# Design review: an antibody Fv against a bacterial helix-turn-helix protein

The starting design was an antibody Fv modelled across the strands and neighbouring helices of a bacterial helix-turn-helix domain-containing protein. All structures and outcomes here were computed, not measured.

Starting design: VH: EVQLVESGGDLVKPGGSLKLSCAASGFTVSDYLMSWVRQTPDKRLEWVATINHDLDDKYYPDTVKGRFTISRDNAKNTLYLQMSSLKSEDTAMYYCTRYEFLRTGIPLGMGYWGQGTSVTVSS VL: NIMMTQSPSSLAVSAGEKVTMNCKSSQSLYLKKLKINTLAWYQQKPGQSPKLLIYWGSNRYSGVPDRFTGSGSGTDFTLTISSVQTEDLAVYYCHQDHSDSPPTFGGGTKLEIK

Target: MDYMTLKEAAEKWGVTPRRVNYYCAGGRIPGAVKMAGVWLLPKTAEKPLDGRTKHGKEQKNAKDTLCRR

Computed backbone of the complex, before any changes:
């Protein structure tokens, strides 16, 4: 499996590397792992949905309109 | 070809300060995980600082935290170690290192080391 | 901190002999998500800087001869030199960079050639 850095994920998702670090530290990127003090993300990883939505359980097909994006 | 060349090592008195440089060529310093590792006179190797390439976060062991600062100057492609409040136990050969990564993005270890610069702290 | 203990501290062998040296960590170095051990071996010849020999416990770094074999898992690791050459005179260090733990080195094993 291929991995990407925080910088590469940030570029791919259009967010800052610090935002990606926030996602990783919060456990929001499945398969993300830390080694040698750096985060490694699966290249197949997708940008997390906004954590303020009801998404986590039942709303995969409809984005929560209360999500502030 | 990747090269790392350290300089700035000297004889200093306890309590003194010193700034080490590591001139890099063949790669861009800000793209890689860079570290300083020292070798004490008894030949033990000790990690002393890392600057990560993703966030420019800086990490230190407790033995040097608050006294040493790793930094880099991207325009000069140079890594630094600012040392202050030096103690006799800081006497060592100081190496600049660069981590090696596979194409998959997973780190291997420190694949590149400079020749070292010698620091002696003695009264 | 993860402590790294190497044994023996030194040994001397004749050229052509097999050499085994050990490294033990105070915690498992197995990183489950990547299925690798975060253990490396470095060689430092007299008057030279360390060079990376083995990464992830058992993988030879670029340019490292086949006579060098890393093995082990978890907390117990071994570096084996199958037929020692005179140019293998060096100190060998193990090193861990597990997760977000401070990286640490073992104390080294000095190999001498009789």
């Amino acid at each position: 499996m291929d991995y990407m850095t925080l910088k590469e994920a940030a570029e791919k998702w259009g967010v800052t590397p610090r935002r990606v670090n926030y996602y990783c530290a919060g456990g929001r990127i499945p398969g993300a792992v830390k080694m040698a003090g750096v985060w490694l993300l699966p290249k197949t990883a997708e940008k997390p949905l906004d954590g303020r939505t009801k998404h986590g359980k039942e709303q995969k097909n409809a984005k929560d309109t209360l999500c502030r994006r | 070809e990747v090269q790392l060349v350290e300089s700035g090592g000297d004889l200093v008195k306890p309590g003194g300060s010193l700034k080490l440089s590591c001139a890099a060529s063949g790669f861009t310093v800000s793209d890689y995980l860079m570290s300083w590792v020292r070798q004490t006179p008894d030949k033990r190797l000790e990690w002393v600082a890392t600057i990560n390439h993703d966030l420019d976060d800086k990490y230190y062991p407790d033995t040097v935290k608050g006294r040493f600062t790793i930094s880099r100057d991207n325009a000069k492609n140079t890594l630094y170690l600012q040392m202050s409040s030096l103690k006799s136990e800081d006497t060592a050969m100081y190496y600049c290192t660069r981590y090696e990564f596979l194409r998959t993005g997973i780190p291997l270890g420190m694949g590149y080391w400079g020749q070292g610069t010698s620091v002696t702290v003695s009264s | 901190n993860i402590m790294m203990t190497q044994s023996p501290s030194s040994l001397a062998v004749s050229a052509g002999e097999k050499v085994t040296m050990n490294c033990k960590s105070s915690q498992s170095l197995y990183l489950k998500k990547l299925k690798i051990n975060t253990l490396a071996w470095y060689q430092q010849k007299p008057g030279q800087s360390p060079k990376l020999l083995i990464y992830w416990g058992s993988n030879r770094y670029s340019g490292v001869p086949d006579r060098f074999t890393g093995s082990g898992s978890g907390t117990d690791f071994t570096l084996t030199i199958s037929s020692v050459q005179t140019e293998d005179l060096a100190v060998y260090y193990c090193h861990q960079d597990h997760s977000d733990s401070p990286p640490t080195f073992g104390g080294g094993t000095k190999l001498e050639i009789k």

The prefixes H: and L: mark the binder's heavy and light chains, each numbered sequentially; unprefixed residues belong to the target.

CDR-H3 and CDR-L1 covered a hydrophobic patch formed by Tyr3, Val33, Met35 and Leu40. CDR-L3 made backbone hydrogen bonds to the Ala36–Gly37 turn. CDR-H2 reached the helices, where H:Asp54 hydrogen-bonded to the backbone of Leu6 and Lys7, and H:Leu55 lay against Leu6, Pro17, Arg18 and Asn21. Each step was built on and compared with the baseline, the best design at that point.

## Step 1

H:p.Ser30Ala / L:p.Leu34Tyr had a strongly negative predicted effect and was discarded. H:Ser30 had only grazed Lys7, whereas L:Leu34 had rested on Tyr3 and Val33. The variant could not be placed reliably on the target. Tyrosine may have crowded the hydrophobic patch, but neither substitution was tested alone.

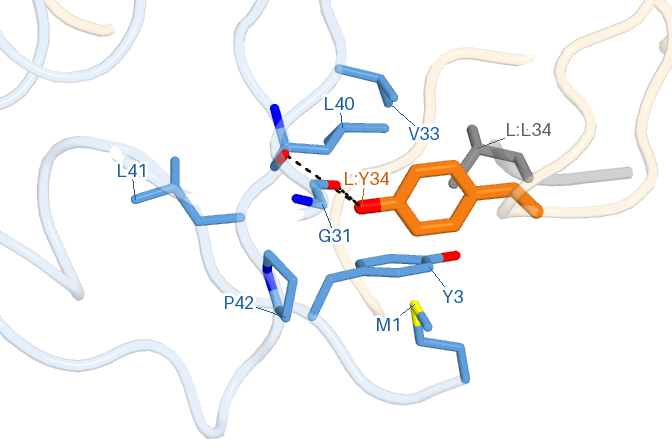
L:p.Leu34Tyr, with the old side chain in gray, the new one in orange, and target residues including Tyr3, Val33 and Leu40 in blue. In every panel, a dashed line is a polar contact in that particular model; only those that persist from model to model count as bonds in the text.

## Step 2

H:p.Asp54Val / L:p.Leu31Ala was expected to reduce affinity, so the baseline stayed. H:Val54 touched Lys7, but its nonpolar side chain could not replace the aspartate's hydrogen bonds to the target backbone. L:Ala31 lost the leucine's contacts with Val33 and Met35. Either loss could have outweighed small gains elsewhere.

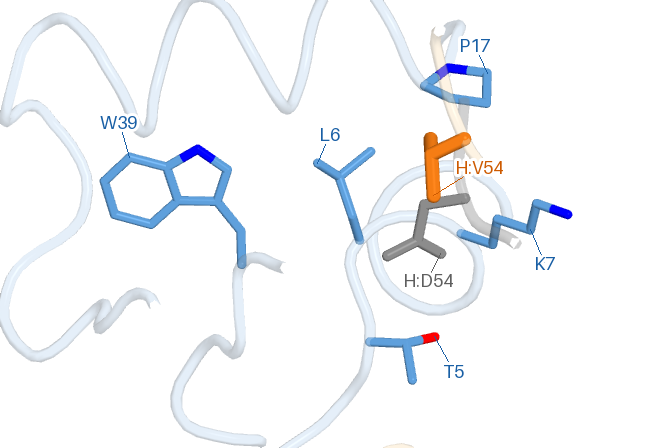
H:p.Asp54Val beside target Thr5, Leu6 and Lys7.

## Step 3

For H:p.Asp54Arg / H:p.Tyr99Gly / H:p.Pro107Leu / L:p.Leu34Gln, the predicted effect was strongly negative, and the set was dropped. The original residues had engaged Leu6, Lys7, Ala36 and the hydrophobic patch. No dependable binding mode emerged, and with so much of the interface altered, no single cause could be assigned.

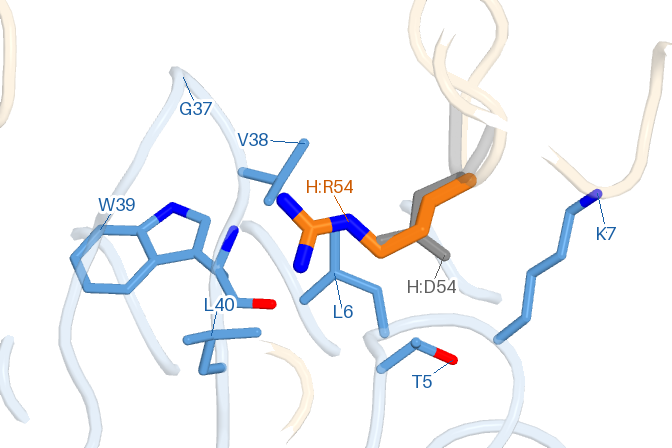
H:p.Asp54Arg near target Leu6, Lys7 and Trp39.

## Step 4

H:p.Asp57Glu / H:p.Gly105Arg / H:p.Ile106Val / L:p.Lys33Leu was expected to enhance affinity and became the baseline. Where glycine had offered almost no contact, H:Arg105 lay along Tyr3 and Thr5 and formed a salt bridge with Glu8. L:Leu33 gave up the lysine's hydrogen bond to the Ala32 backbone, kept Val33, and added Tyr3, Leu40, Leu41 and Pro42. H:Val106 retained Tyr3 and Leu40, while H:Glu57 just reached Asn21.

The new charge pair and wider hydrophobic coverage plausibly outweighed the loss of H:Asp54's hydrogen bonds, although the contributions were not separated.

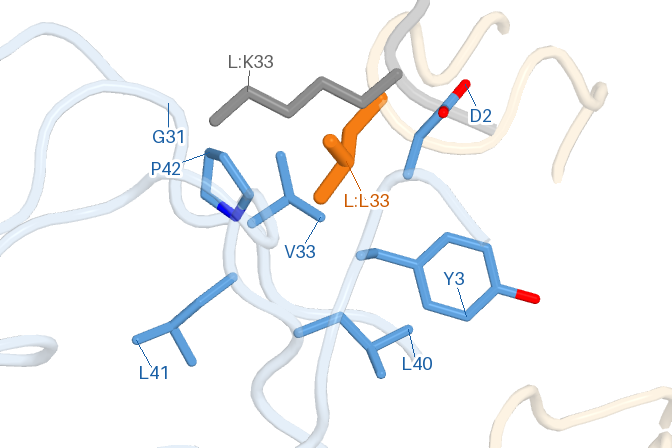
L:p.Lys33Leu among target Tyr3, Val33, Leu40, Leu41 and Pro42.

## Step 5

The predicted effect of H:p.Leu55Gln / H:p.Glu57Asn / H:p.Val106Trp / L:p.Lys35Arg was negative, leaving the baseline in place. H:Gln55 and H:Asn57 both hydrogen-bonded to Asn21, H:Trp106 added Met35, and L:Arg35, like the lysine, made no lasting contact. However, H:Gln55 lost the leucine's contact with Arg18, and H:Arg105 no longer lay against Tyr3 and Thr5. The added hydrogen bonds apparently did not repay the lost packing.

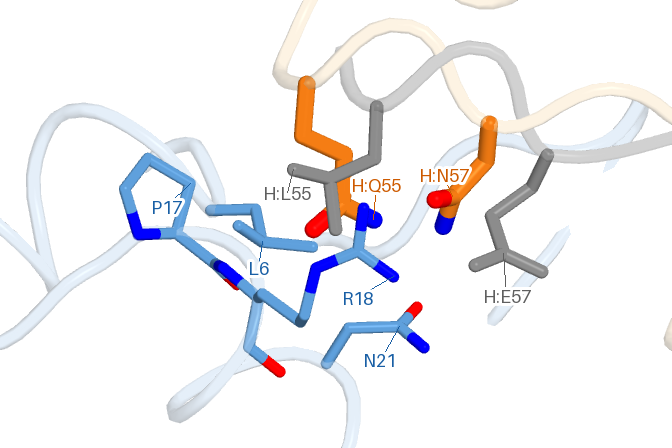
H:p.Leu55Gln / H:p.Glu57Asn facing target Pro17, Arg18 and Asn21.

## Step 6

On its own, L:p.Leu34Gln was expected to reduce affinity and was not kept. The leucine had contacted Tyr3 and Leu40; the glutamine met Tyr3 and Val33, and neighbouring L:Leu33 lost Tyr3. A polar amide is costly to bury without a hydrogen-bond partner, which probably made it a poor match for this patch.

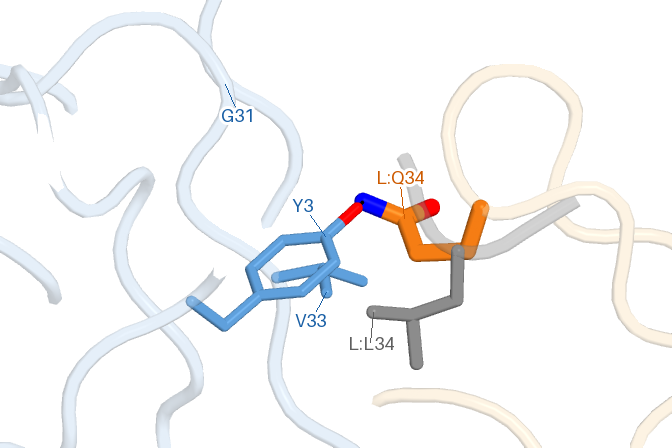
L:p.Leu34Gln with target Tyr3, Gly31 and Val33.

## Step 7

H:p.Leu55Ala / L:p.Leu33Tyr gave a negative predicted effect and was set aside. H:Ala55 merely brushed Leu6 and Pro17, where leucine had covered Pro17, Arg18 and Asn21. L:Tyr33 kept only Val33, giving up Tyr3 and the Leu40–Pro42 stretch. One side chain seemed too short and the other poorly shaped, though either could have driven the result.

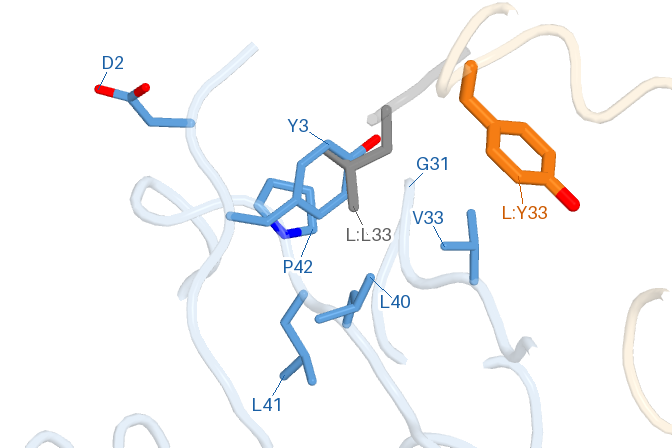
L:p.Leu33Tyr near target Tyr3, Val33, Leu40 and Pro42.

## Step 8

H:p.Arg105Tyr / L:p.Thr38Glu / L:p.Asp97Lys / L:p.Asp100Ser was expected to reduce affinity sharply and was discarded. The modelled complex was too uncertain to read. The set removed the arginine that paired with Glu8 and changed the charge at L:Thr38 and L:Asp97, both against Met35; any of these could have hurt. L:Asp100 had been peripheral.

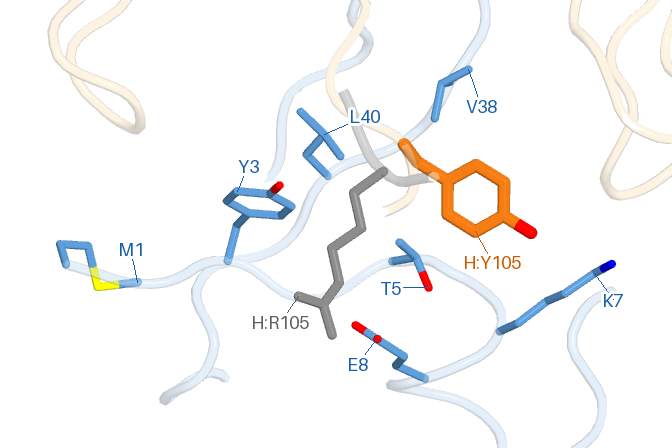
H:p.Arg105Tyr beside target Tyr3, Thr5 and Glu8.

## Step 9

The single substitution H:p.Asp54Glu had a positive predicted effect and was carried forward. In the baseline, the aspartate had only skimmed Leu6, Lys7 and Val38. Glutamate, with the same charge and one more methylene, settled against Leu6, suggesting that reach mattered.

H:Leu55 also regained Leu6 and made a backbone hydrogen bond to Arg18, while L:Lys35 formed a salt bridge with Asp2. Some contacts with Val33, Lys34 and Met35 were lost, so the benefit may have involved a wider adjustment of the interface.

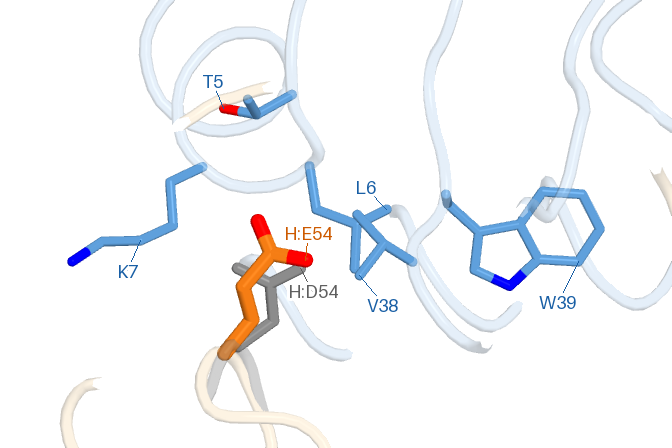
H:p.Asp54Glu near target Leu6, Lys7 and Val38.

## Step 10

With H:p.Thr50Pro / H:p.Leu55Tyr / L:p.Asp97Phe / L:p.Asp100Thr, the predicted effect was strongly negative, and the baseline held. No trustworthy pose was obtained. Aromatic rings replaced H:Leu55 at the helices and L:Asp97 at Met35 and Ala36, while L:Asp100 had shared a backbone hydrogen bond with Lys34. Crowding was one possible cause; another was backbone distortion by proline at the lightly contacting H:Thr50.

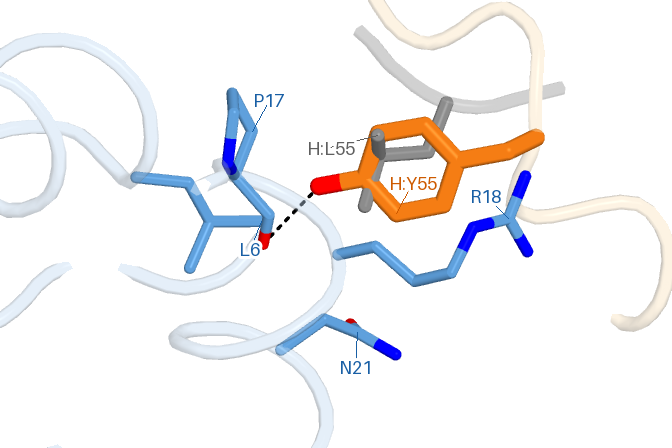
H:p.Leu55Tyr facing target Leu6, Pro17, Arg18 and Asn21.

## Step 11

H:p.Pro107Tyr / L:p.Leu31Val / L:p.Leu33His / L:p.Asp100Glu was expected to reduce affinity greatly and was dropped. H:Pro107 had sat against Ala36 and Val38, and the two leucines had spanned the hydrophobic patch. Changing their size and polarity together may have disrupted the fit, but the variant's placement was too doubtful to show how.

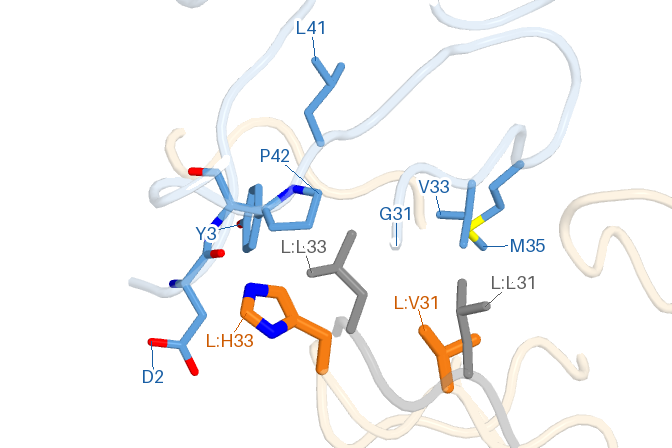
L:p.Leu33His / L:p.Leu31Val with target Tyr3, Val33, Met35 and Pro42.

## Step 12

H:p.Leu55Phe alone produced a negative predicted effect and was not retained. Phenylalanine kept Leu6, Pro17 and Asn21 but lost both the packing and the backbone hydrogen bond with Arg18. The L:Lys35 salt bridge to Asp2 also disappeared. This site appeared to favor leucine's shape over hydrophobic bulk as such.

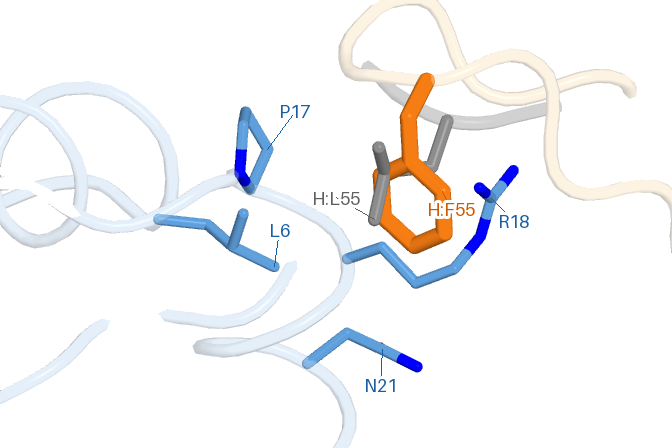
H:p.Leu55Phe among target Leu6, Pro17, Arg18 and Asn21.

## Step 13

The set H:p.Asn52Ser / H:p.Tyr59Phe / L:p.Leu31Trp / L:p.Asp97Asn was expected to reduce affinity substantially, and the baseline remained. H:Ser52 lost the asparagine's hydrogen bond to the Gly37 backbone, and L:Asn97 kept Ala36 but lost Met35. H:Phe59 preserved contact with Lys34 and Gly37, while L:Trp31 added Lys34. Elsewhere, Arg18 lost its hydrogen bond with H:Leu55 and a salt bridge with H:Glu57. The cost may have been spread across these anchors.

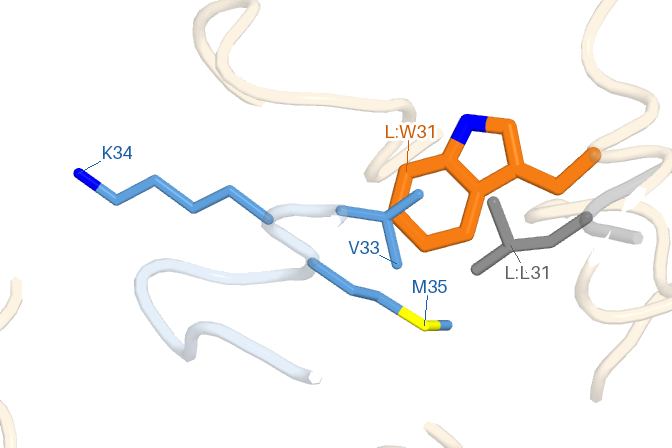
L:p.Leu31Trp beside target Val33, Lys34 and Met35.

## Step 14

H:p.Leu33Pro / L:p.Tyr61Phe was expected to enhance affinity, and both substitutions entered the baseline. H:Pro33 touched Ala36 and Val38 more lightly than leucine had, and neither L:Tyr61 nor L:Phe61 had a persistent target contact. H:Pro107 regained Met35, L:Leu34 reached Val33, and L:Asp97 hydrogen-bonded to the Ala36 backbone, while other packing in that region was lost. These exchanges did not clearly explain the gain.

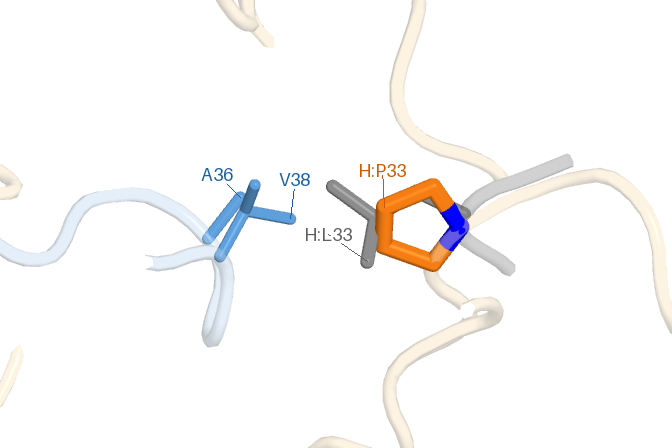
H:p.Leu33Pro next to target Ala36 and Val38.

## Step 15

For H:p.Pro33Trp, the predicted effect was strongly negative, so proline stayed. It had lightly touched Ala36 and Val38, whereas the tryptophan variant found no convincing position on the target. A site that had accepted leucine and proline probably lacked room for an indole ring.

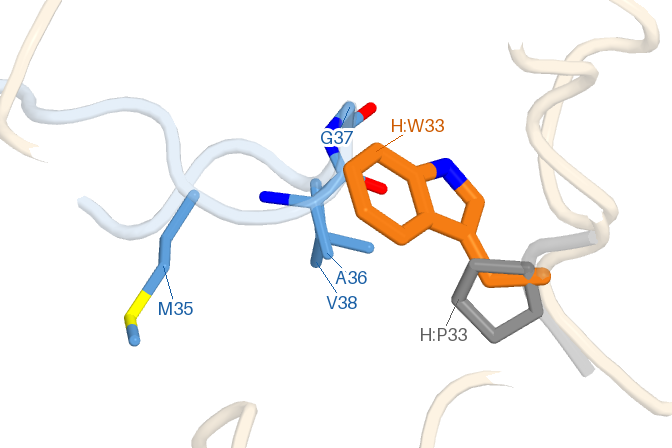
H:p.Pro33Trp near target Met35, Ala36, Gly37 and Val38.

## The resulting design

The design from step 14 was the best overall, with a confidently modelled interface and a strongly positive predicted effect relative to the start. It carried H:p.Leu33Pro / H:p.Asp54Glu / H:p.Asp57Glu / H:p.Gly105Arg / H:p.Ile106Val / L:p.Lys33Leu / L:p.Tyr61Phe.

Final design: VH: EVQLVESGGDLVKPGGSLKLSCAASGFTVSDYPMSWVRQTPDKRLEWVATINHELDEKYYPDTVKGRFTISRDNAKNTLYLQMSSLKSEDTAMYYCTRYEFLRTRVPLGMGYWGQGTSVTVSS VL: NIMMTQSPSSLAVSAGEKVTMNCKSSQSLYLKLLKINTLAWYQQKPGQSPKLLIYWGSNRFSGVPDRFTGSGSGTDFTLTISSVQTEDLAVYYCHQDHSDSPPTFGGGTKLEIK

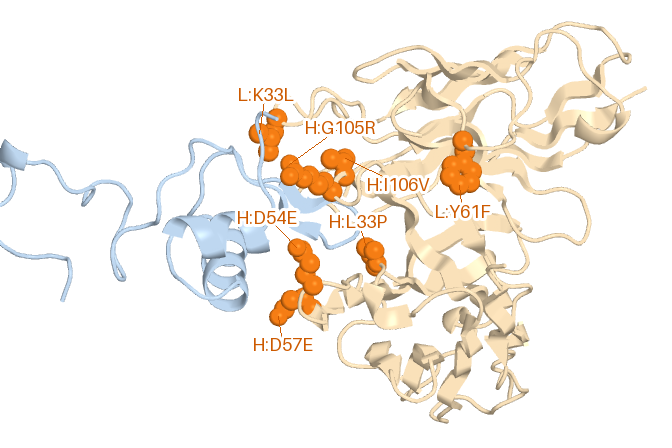
The final complex, with the target in pale blue, the binder in pale orange, and side chains that differ from the start as orange spheres.

## What this target wants from a binder

The predictions favored aliphatic side chains over the patch of Tyr3, Val33, Met35 and Leu40, supplied by L:Leu31, L:Leu33, L:Leu34, H:Val106 and H:Pro107. At the helices, they favored H:Glu54 against Leu6 and H:Leu55 against Pro17, Arg18 and Asn21. Single substitutions supported H:Glu54, H:Leu55 and L:Leu34; the others rested on combined changes.

The best model also paired charges: H:Arg105 with Glu8, H:Glu57 with Arg18, and L:Lys35 with Asp2. It held the Lys34–Gly37 backbone through hydrogen bonds from H:Asn52, L:Asp97 and L:Ser99.

The predictions argued against making the contacting leucines polar or shorter, and against tryptophan in place of the compact H:Pro33. Every variant that introduced an aromatic ring at a non-aromatic contact position fared worse, though most carried other substitutions too. Overall, they favored moderately sized hydrophobic side chains, bordered by charged ones long enough to reach the target.